# Changing a nanobody at its interface with a bacterial ABM domain-containing protein

The target, an ABM domain-containing protein from bacteria: MIERHVTFNVIPGKEKDFETLFKEEYSIAMSRQPGFGSVTLLKEHEKEAVYQMVIRFQSLETAAAWRDPADQKALSPKIKALYKESTVQVYEVITQKIAS

The starting nanobody, numbered sequentially rather than by an antibody scheme: QVQLQESGGGLVQAGGSLRLSCAASGTISRIYEMGWYRQAPGKEREFVATIISDRFIAYADSVKGRFTISRDNAKNTVYLQMNSLKPEDTAVYYCAVDGGRGPFDAYWGQGTQVTVSS

The two are predicted to dock like this:
Amino acid sequence: MIERHVTFNVIPGKEKDFETLFKEEYSIAMSRQPGFGSVTLLKEHEKEAVYQMVIRFQSLETAAAWRDPADQKALSPKIKALYKESTVQVYEVITQKIAS
Amino acid sequence: QVQLQESGGGLVQAGGSLRLSCAASGTISRIYEMGWYRQAPGKEREFVATIISDRFIAYADSVKGRFTISRDNAKNTVYLQMNSLKPEDTAVYYCAVDGGRGPFDAYWGQGTQVTVSS
């Protein structure tokens, strides 16, 4: 199981548009992909316009397959218009504990 | 901006081998993930292989054991060694790189034709 952490520096003033696009389009498109686990969008508490998307996939293969052109091609220009920079880190999930 | 230059495609007999290369150049702050995809006529583009590091590699089931992906970080180049080629491997092979802008900002190559004759 892997996790992709994507940090976005969103264009000031476009925060609500970014949140809306994520909630209503991007997260829904991801949830249809085989091997999708979960996605969470976080807003940095102390900084303006800094967000982190945390995406969990069953495997690196299923994460790589998400580059499916149809959904990505439609969404990529929309989301790119809303942020200045992003960075990506990929983690292997070693352990997790969830509250019961 | 990232530019991708693919090479190594061609015509080969079934059971043969080819080695694809893809060199990335341009304004590259970080190349995080590099991969290969392919598209056969009348079909959708499909995943073939991806590499982040020597210990973080994935393959499509249809190519496991026959194809090997590798990268040279000093040259920003990804390779695909294709062995035991089959006619169904015939496709245009595309290189893709993640320039550190997440999965929606992958850069794509122009493609290189691989044709496997029976």

All structures and binding effects here are computed, and only experiments could confirm them.

## CDR2 and CDR3

The first design pairs F56Y with D105S and is predicted to diminish binding. The binder's Phe56 rests against the target's Ile2, Leu60 and Val90, whereas Tyr56 only grazes Leu60. Ser105 gives up the aspartate's salt bridge to target Lys80 and hydrogen bond to Tyr83. Either loss could matter, and the starting nanobody remains the current lead.

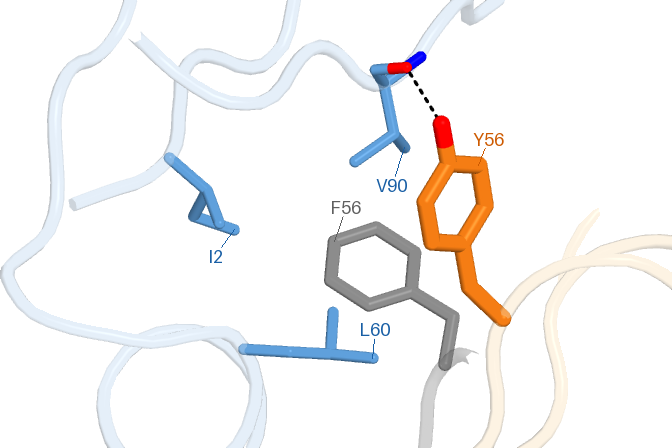
F56Y beside target Ile2, Leu60 and Val90, with the old side chain gray, the new one orange and target residues blue. The close-ups each come from a single predicted structure, whose polar contacts are dashed; the description keeps to bonds found in a majority of the models.

With T50D and P103R, predicted affinity is lower. In the lead, Thr50 sits against target Leu60 and Ala64, and Pro103 against Trp66. Putting charges at these largely nonpolar contacts may be costly, but the design has no reliable modelled pose to check.

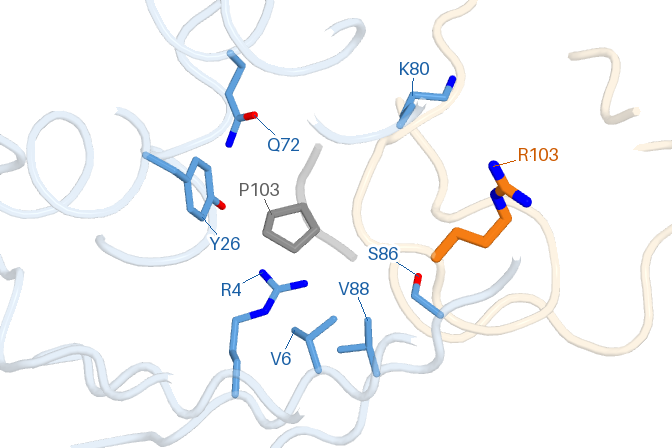
P103R laid onto the earlier design's pose, near target Arg4, Val6 and Tyr26.

Y59L with D98G comes out behind in the prediction. The binder's Tyr59 only brushes target Glu61, but its Asp98 forms a salt bridge with Arg67 that glycine cannot make. That is the likelier loss, though the design's placement is uncertain.

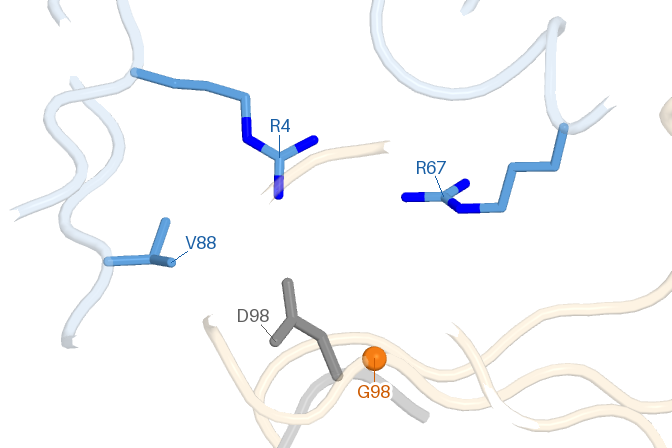
D98G with target Arg4, Arg67 and Val88.

## CDR1 and the target's strand

Y32L leaves predicted affinity about the same. The binder's Tyr32 lies against target Gln89 and Val90 and hydrogen bonds to the Val90 backbone. Leucine exchanges this for nonpolar contact with Val88 and Val90, apparently an even trade. The lead keeps its tyrosine.

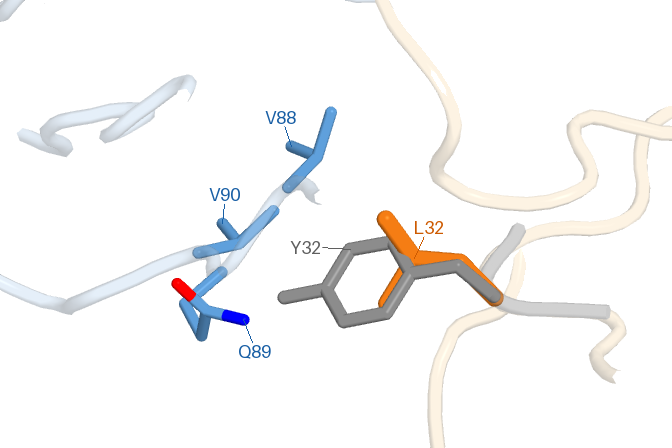
Y32L beside target Val88, Gln89 and Val90.

Combining Y32L with E33V is predicted to diminish binding, and no dependable pose emerges. Since Y32L alone is neutral, suspicion falls on Val33, which cannot reproduce the salt bridges from the binder's Glu33 to target Arg4 and Arg67.

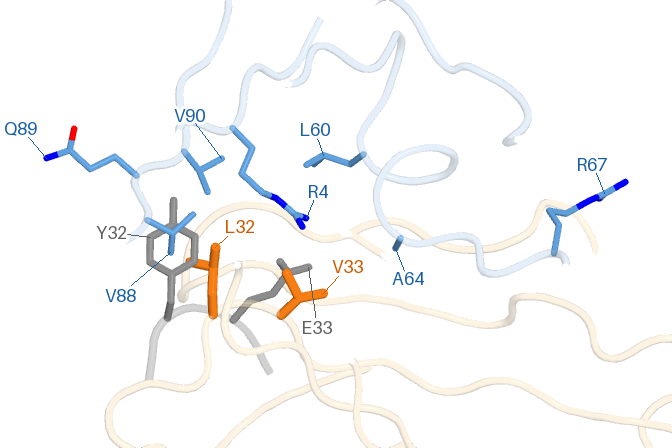
Y32L and E33V with target Arg4, Arg67, Val88 and Val90.

## Around the target's Leu60

F56L makes little difference to the prediction. Leucine gives up the ring's packing against target Ile2, Leu60 and Val90, and just skims Leu60 and Glu92. The ring therefore seems dispensable, although the lead stays as it is.

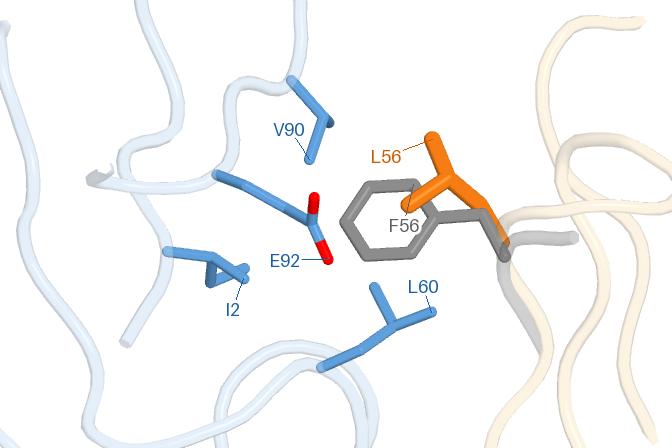
F56L among target Ile2, Leu60, Val90 and Glu92.

Next door, I57E lowers predicted affinity and leaves the pose uncertain. The binder's Ile57 hardly reaches target Leu60, so the contacts do little to explain this result.

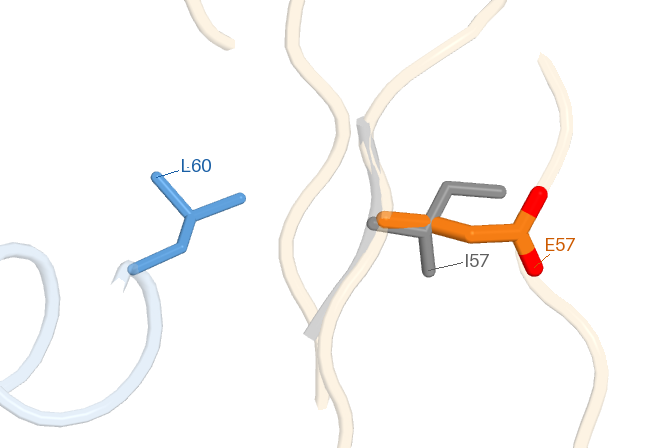
I57E near target Leu60.

## CDR3 and the target's arginines

D98V falls behind the lead in the prediction, with no trustworthy pose. Valine cannot replace the salt bridge from the binder's Asp98 to target Arg67. This time position 98 changes alone, strengthening the inference that it needs a negative charge.

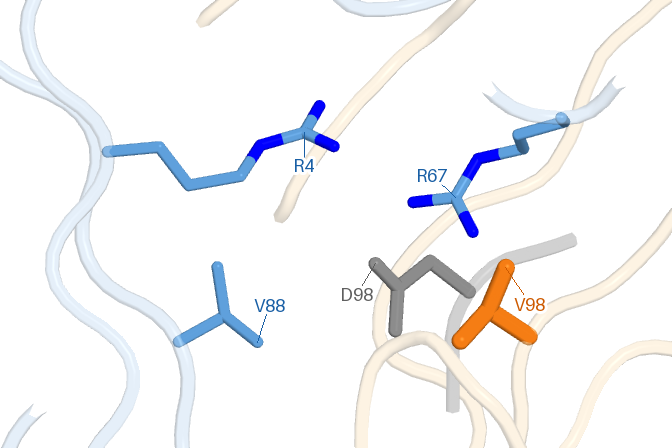
D98V with target Arg4, Arg67 and Val88.

D98E with A106N is predicted to boost binding. Glutamate keeps the charge and reaches one carbon farther, pairing with target Arg4 as well as Arg67. Asn106 retains alanine's contact with Arg67 and adds a hydrogen bond to it. Both plausibly suit this positively charged patch, though their contributions cannot be separated. Both carry forward into the new lead.

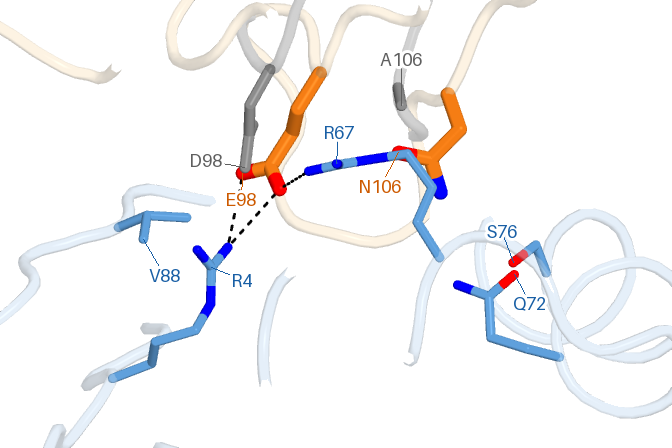
D98E and A106N with target Arg4, Arg67 and Gln72.

## CDR2 beside the target's helix

Predicted affinity is far lower with T50L. The binder's Thr50 fits against target Leu60 and Ala64, while leucine keeps only Leu60. Elsewhere, CDR3 gains hydrogen bonds to target Ser76 and Ser86, and the binder's Tyr32 loses Val90. The larger side chain may not fit beside the helix, shifting how the nanobody sits.

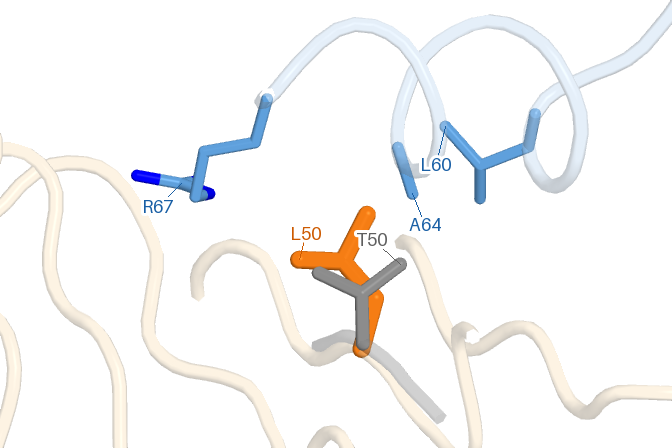
T50L beside target Leu60, Ala64 and Arg67.

F56L, now on the lead carrying Glu98 and Asn106, comes out ahead in the prediction. In this background Phe56 only brushes target Ile2, Leu60, Val90 and Glu92, and Leu56 grazes Leu60. The ring has little packing left to lose, but no new contact explains the gain. Leu56 joins the lead.

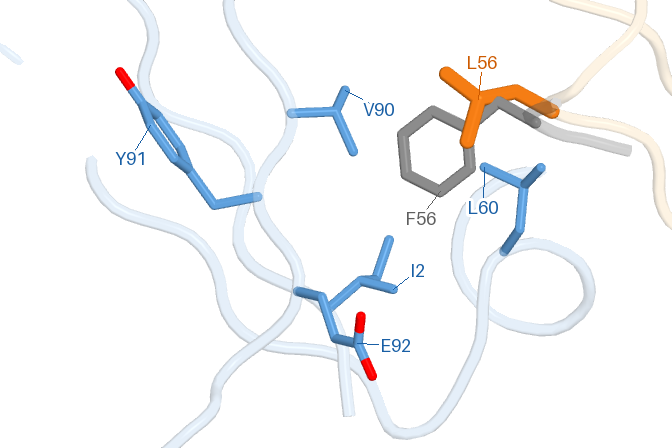
F56L with target Ile2, Leu60, Val90 and Glu92.

## The CDR3 tip and CDR1

F104W together with D105N is predicted to diminish binding. The binder's Phe104 nestles among target residues including Phe8, Tyr26, Ser76 and Ile79. Tryptophan lands elsewhere, against a set that includes Arg4, Ile55 and Trp66, perhaps because it is too bulky for the original site. Asn105 also reduces the salt bridge with target Lys80 to a hydrogen bond, so either change could be responsible.

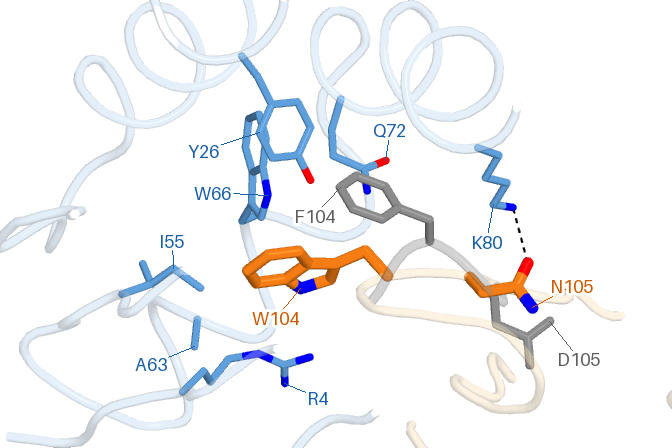
F104W and D105N, with the old binder laid onto the new pose, near target Arg4, Tyr26, Trp66 and Lys80.

When Y32L is made on the current lead, predicted affinity is higher. Here the binder's Tyr32 touches only target Val88, whereas leucine contacts both Val88 and Val90. The binder's Arg30 and Gly100 gain hydrogen bonds to the Val88 backbone and its Ile52 meets Val90, although Glu33 loses its salt bridge to Arg4. Leucine may let the loops settle closer to the strand, and it is carried forward. Like F56L, this once neutral change fares differently in a new background.

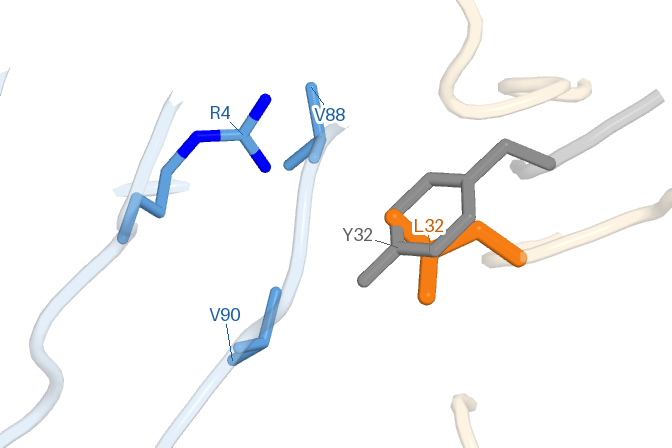
Y32L with target Arg4, Val88 and Val90.

## CDR2 and CDR3 side chains

L56I with Y59R comes out far behind in the prediction. Position 56 trades contact with target Glu92 for Leu60, Arg59 finds no stable partner in place of tyrosine's light touch on Glu61, and the binder's Leu32 loses Val90. These modest shifts do not readily explain so large a drop.

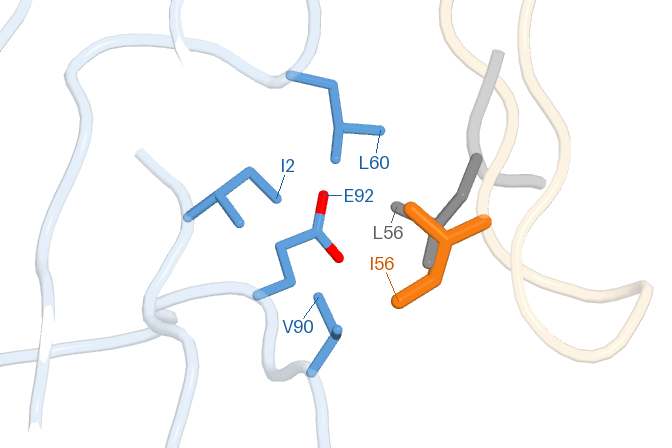
L56I among target Ile2, Leu60, Val90 and Glu92.

For Y59K with E98D, predicted affinity is lower. Lys59 skims target Glu61 just as tyrosine does, and Asp98 keeps the salt bridges to Arg4 and Arg67, so the contacts offer no clear cause. Every design replacing the binder's Tyr59 has fallen behind, but always with another change alongside.

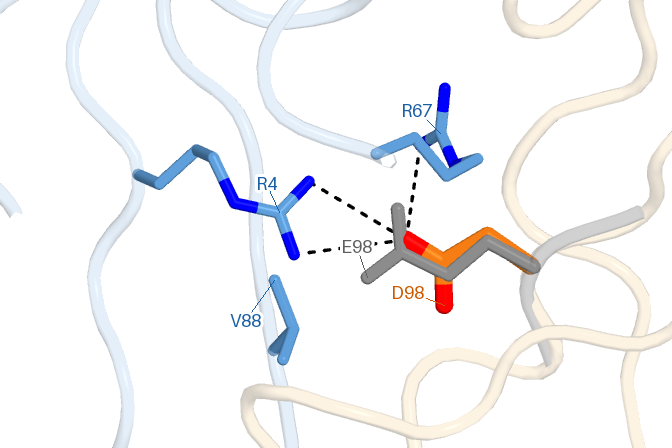
E98D with target Arg4, Arg67 and Val88.

I52M and F104S together are predicted to diminish binding. Met52 keeps isoleucine's contact with target Val90 and adds Leu60. In the lead, Phe104 fills a pocket lined by target Tyr26, Trp66, Gln72, Leu75, Ser76 and Ile79, where serine offers only a hydrogen bond to Ser76. Emptying that largely nonpolar pocket is the more plausible cost.

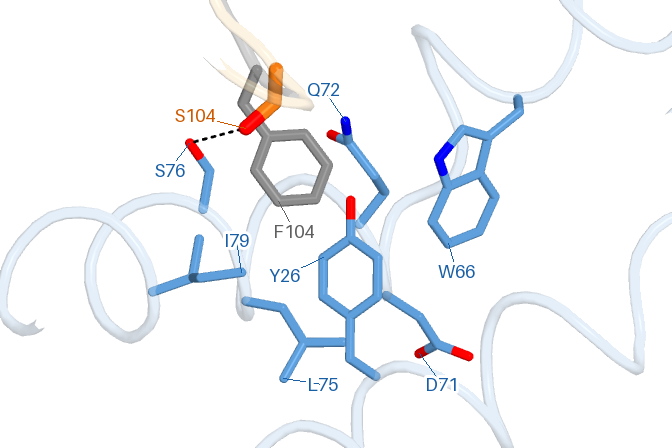
F104S amid target Tyr26, Trp66, Gln72, Leu75, Ser76 and Ile79.

I52Q with P103D leaves predicted affinity far lower. Gln52 all but loses isoleucine's contact with target Val90. Asp103 replaces proline's packing against target Phe8 and Tyr26 with a salt bridge to Arg4, a hydrogen bond to Tyr26 and contact with Met53. These polar bonds may not repay the cost of burying a charge, freeing the loop from proline's rigidity and weakening the contact at position 52.

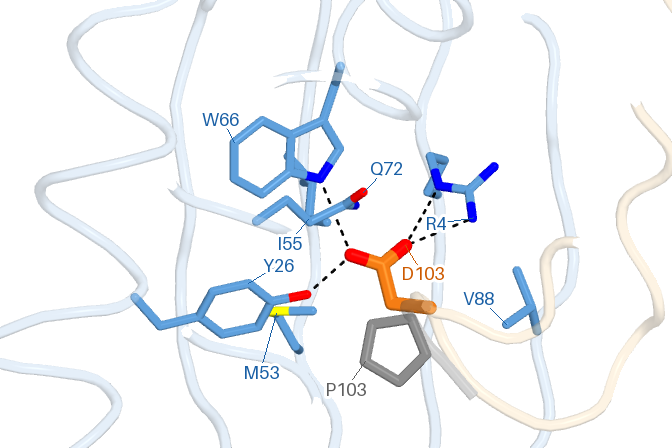
P103D with target Arg4, Tyr26, Met53 and Trp66.

## The whole interface

The best design overall carries Y32L, F56L, D98E and A106N. It comes out far ahead of the start in the prediction, with a confidently modelled interface.

Its sequence: QVQLQESGGGLVQAGGSLRLSCAASGTISRILEMGWYRQAPGKEREFVATIISDRLIAYADSVKGRFTISRDNAKNTVYLQMNSLKPEDTAVYYCAVEGGRGPFDNYWGQGTQVTVSS

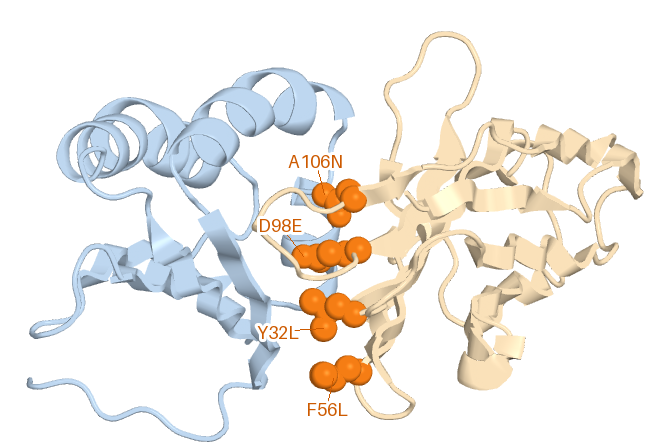
The final complex, with the target pale blue, the binder pale orange and side chains that differ from the start as orange spheres.

The predictions favor acidic binder residues facing the target's arginines: Glu33 at Arg67, and Glu98 at Arg4 and Arg67. The binder's Tyr37 and Asn106 add hydrogen bonds to Arg67, and its Trp108 lies against it.

Nonpolar side chains of the right size appear to carry much of the rest. The binder's Phe104 fills the pocket by target Tyr26, Trp66 and Ile79, with Pro103 against Phe8 and Tyr26. Leu32 and Ile52 cover the target's strand at Val88 and Val90, while the small Thr50, with Phe47 and Ala58, meets the helix at Leu60, Glu61 and Ala64. Leucine is favored at binder position 56, although its contact is modest.

The clearest things to avoid, according to the predictions, are a bulky leucine at binder position 50, loss of the acid at 98 and glutamate at 57. Evidence from paired changes also argues against removing the acid at 33, placing a charge at 103, making 104 much smaller or larger, and replacing Tyr59 or Asp105.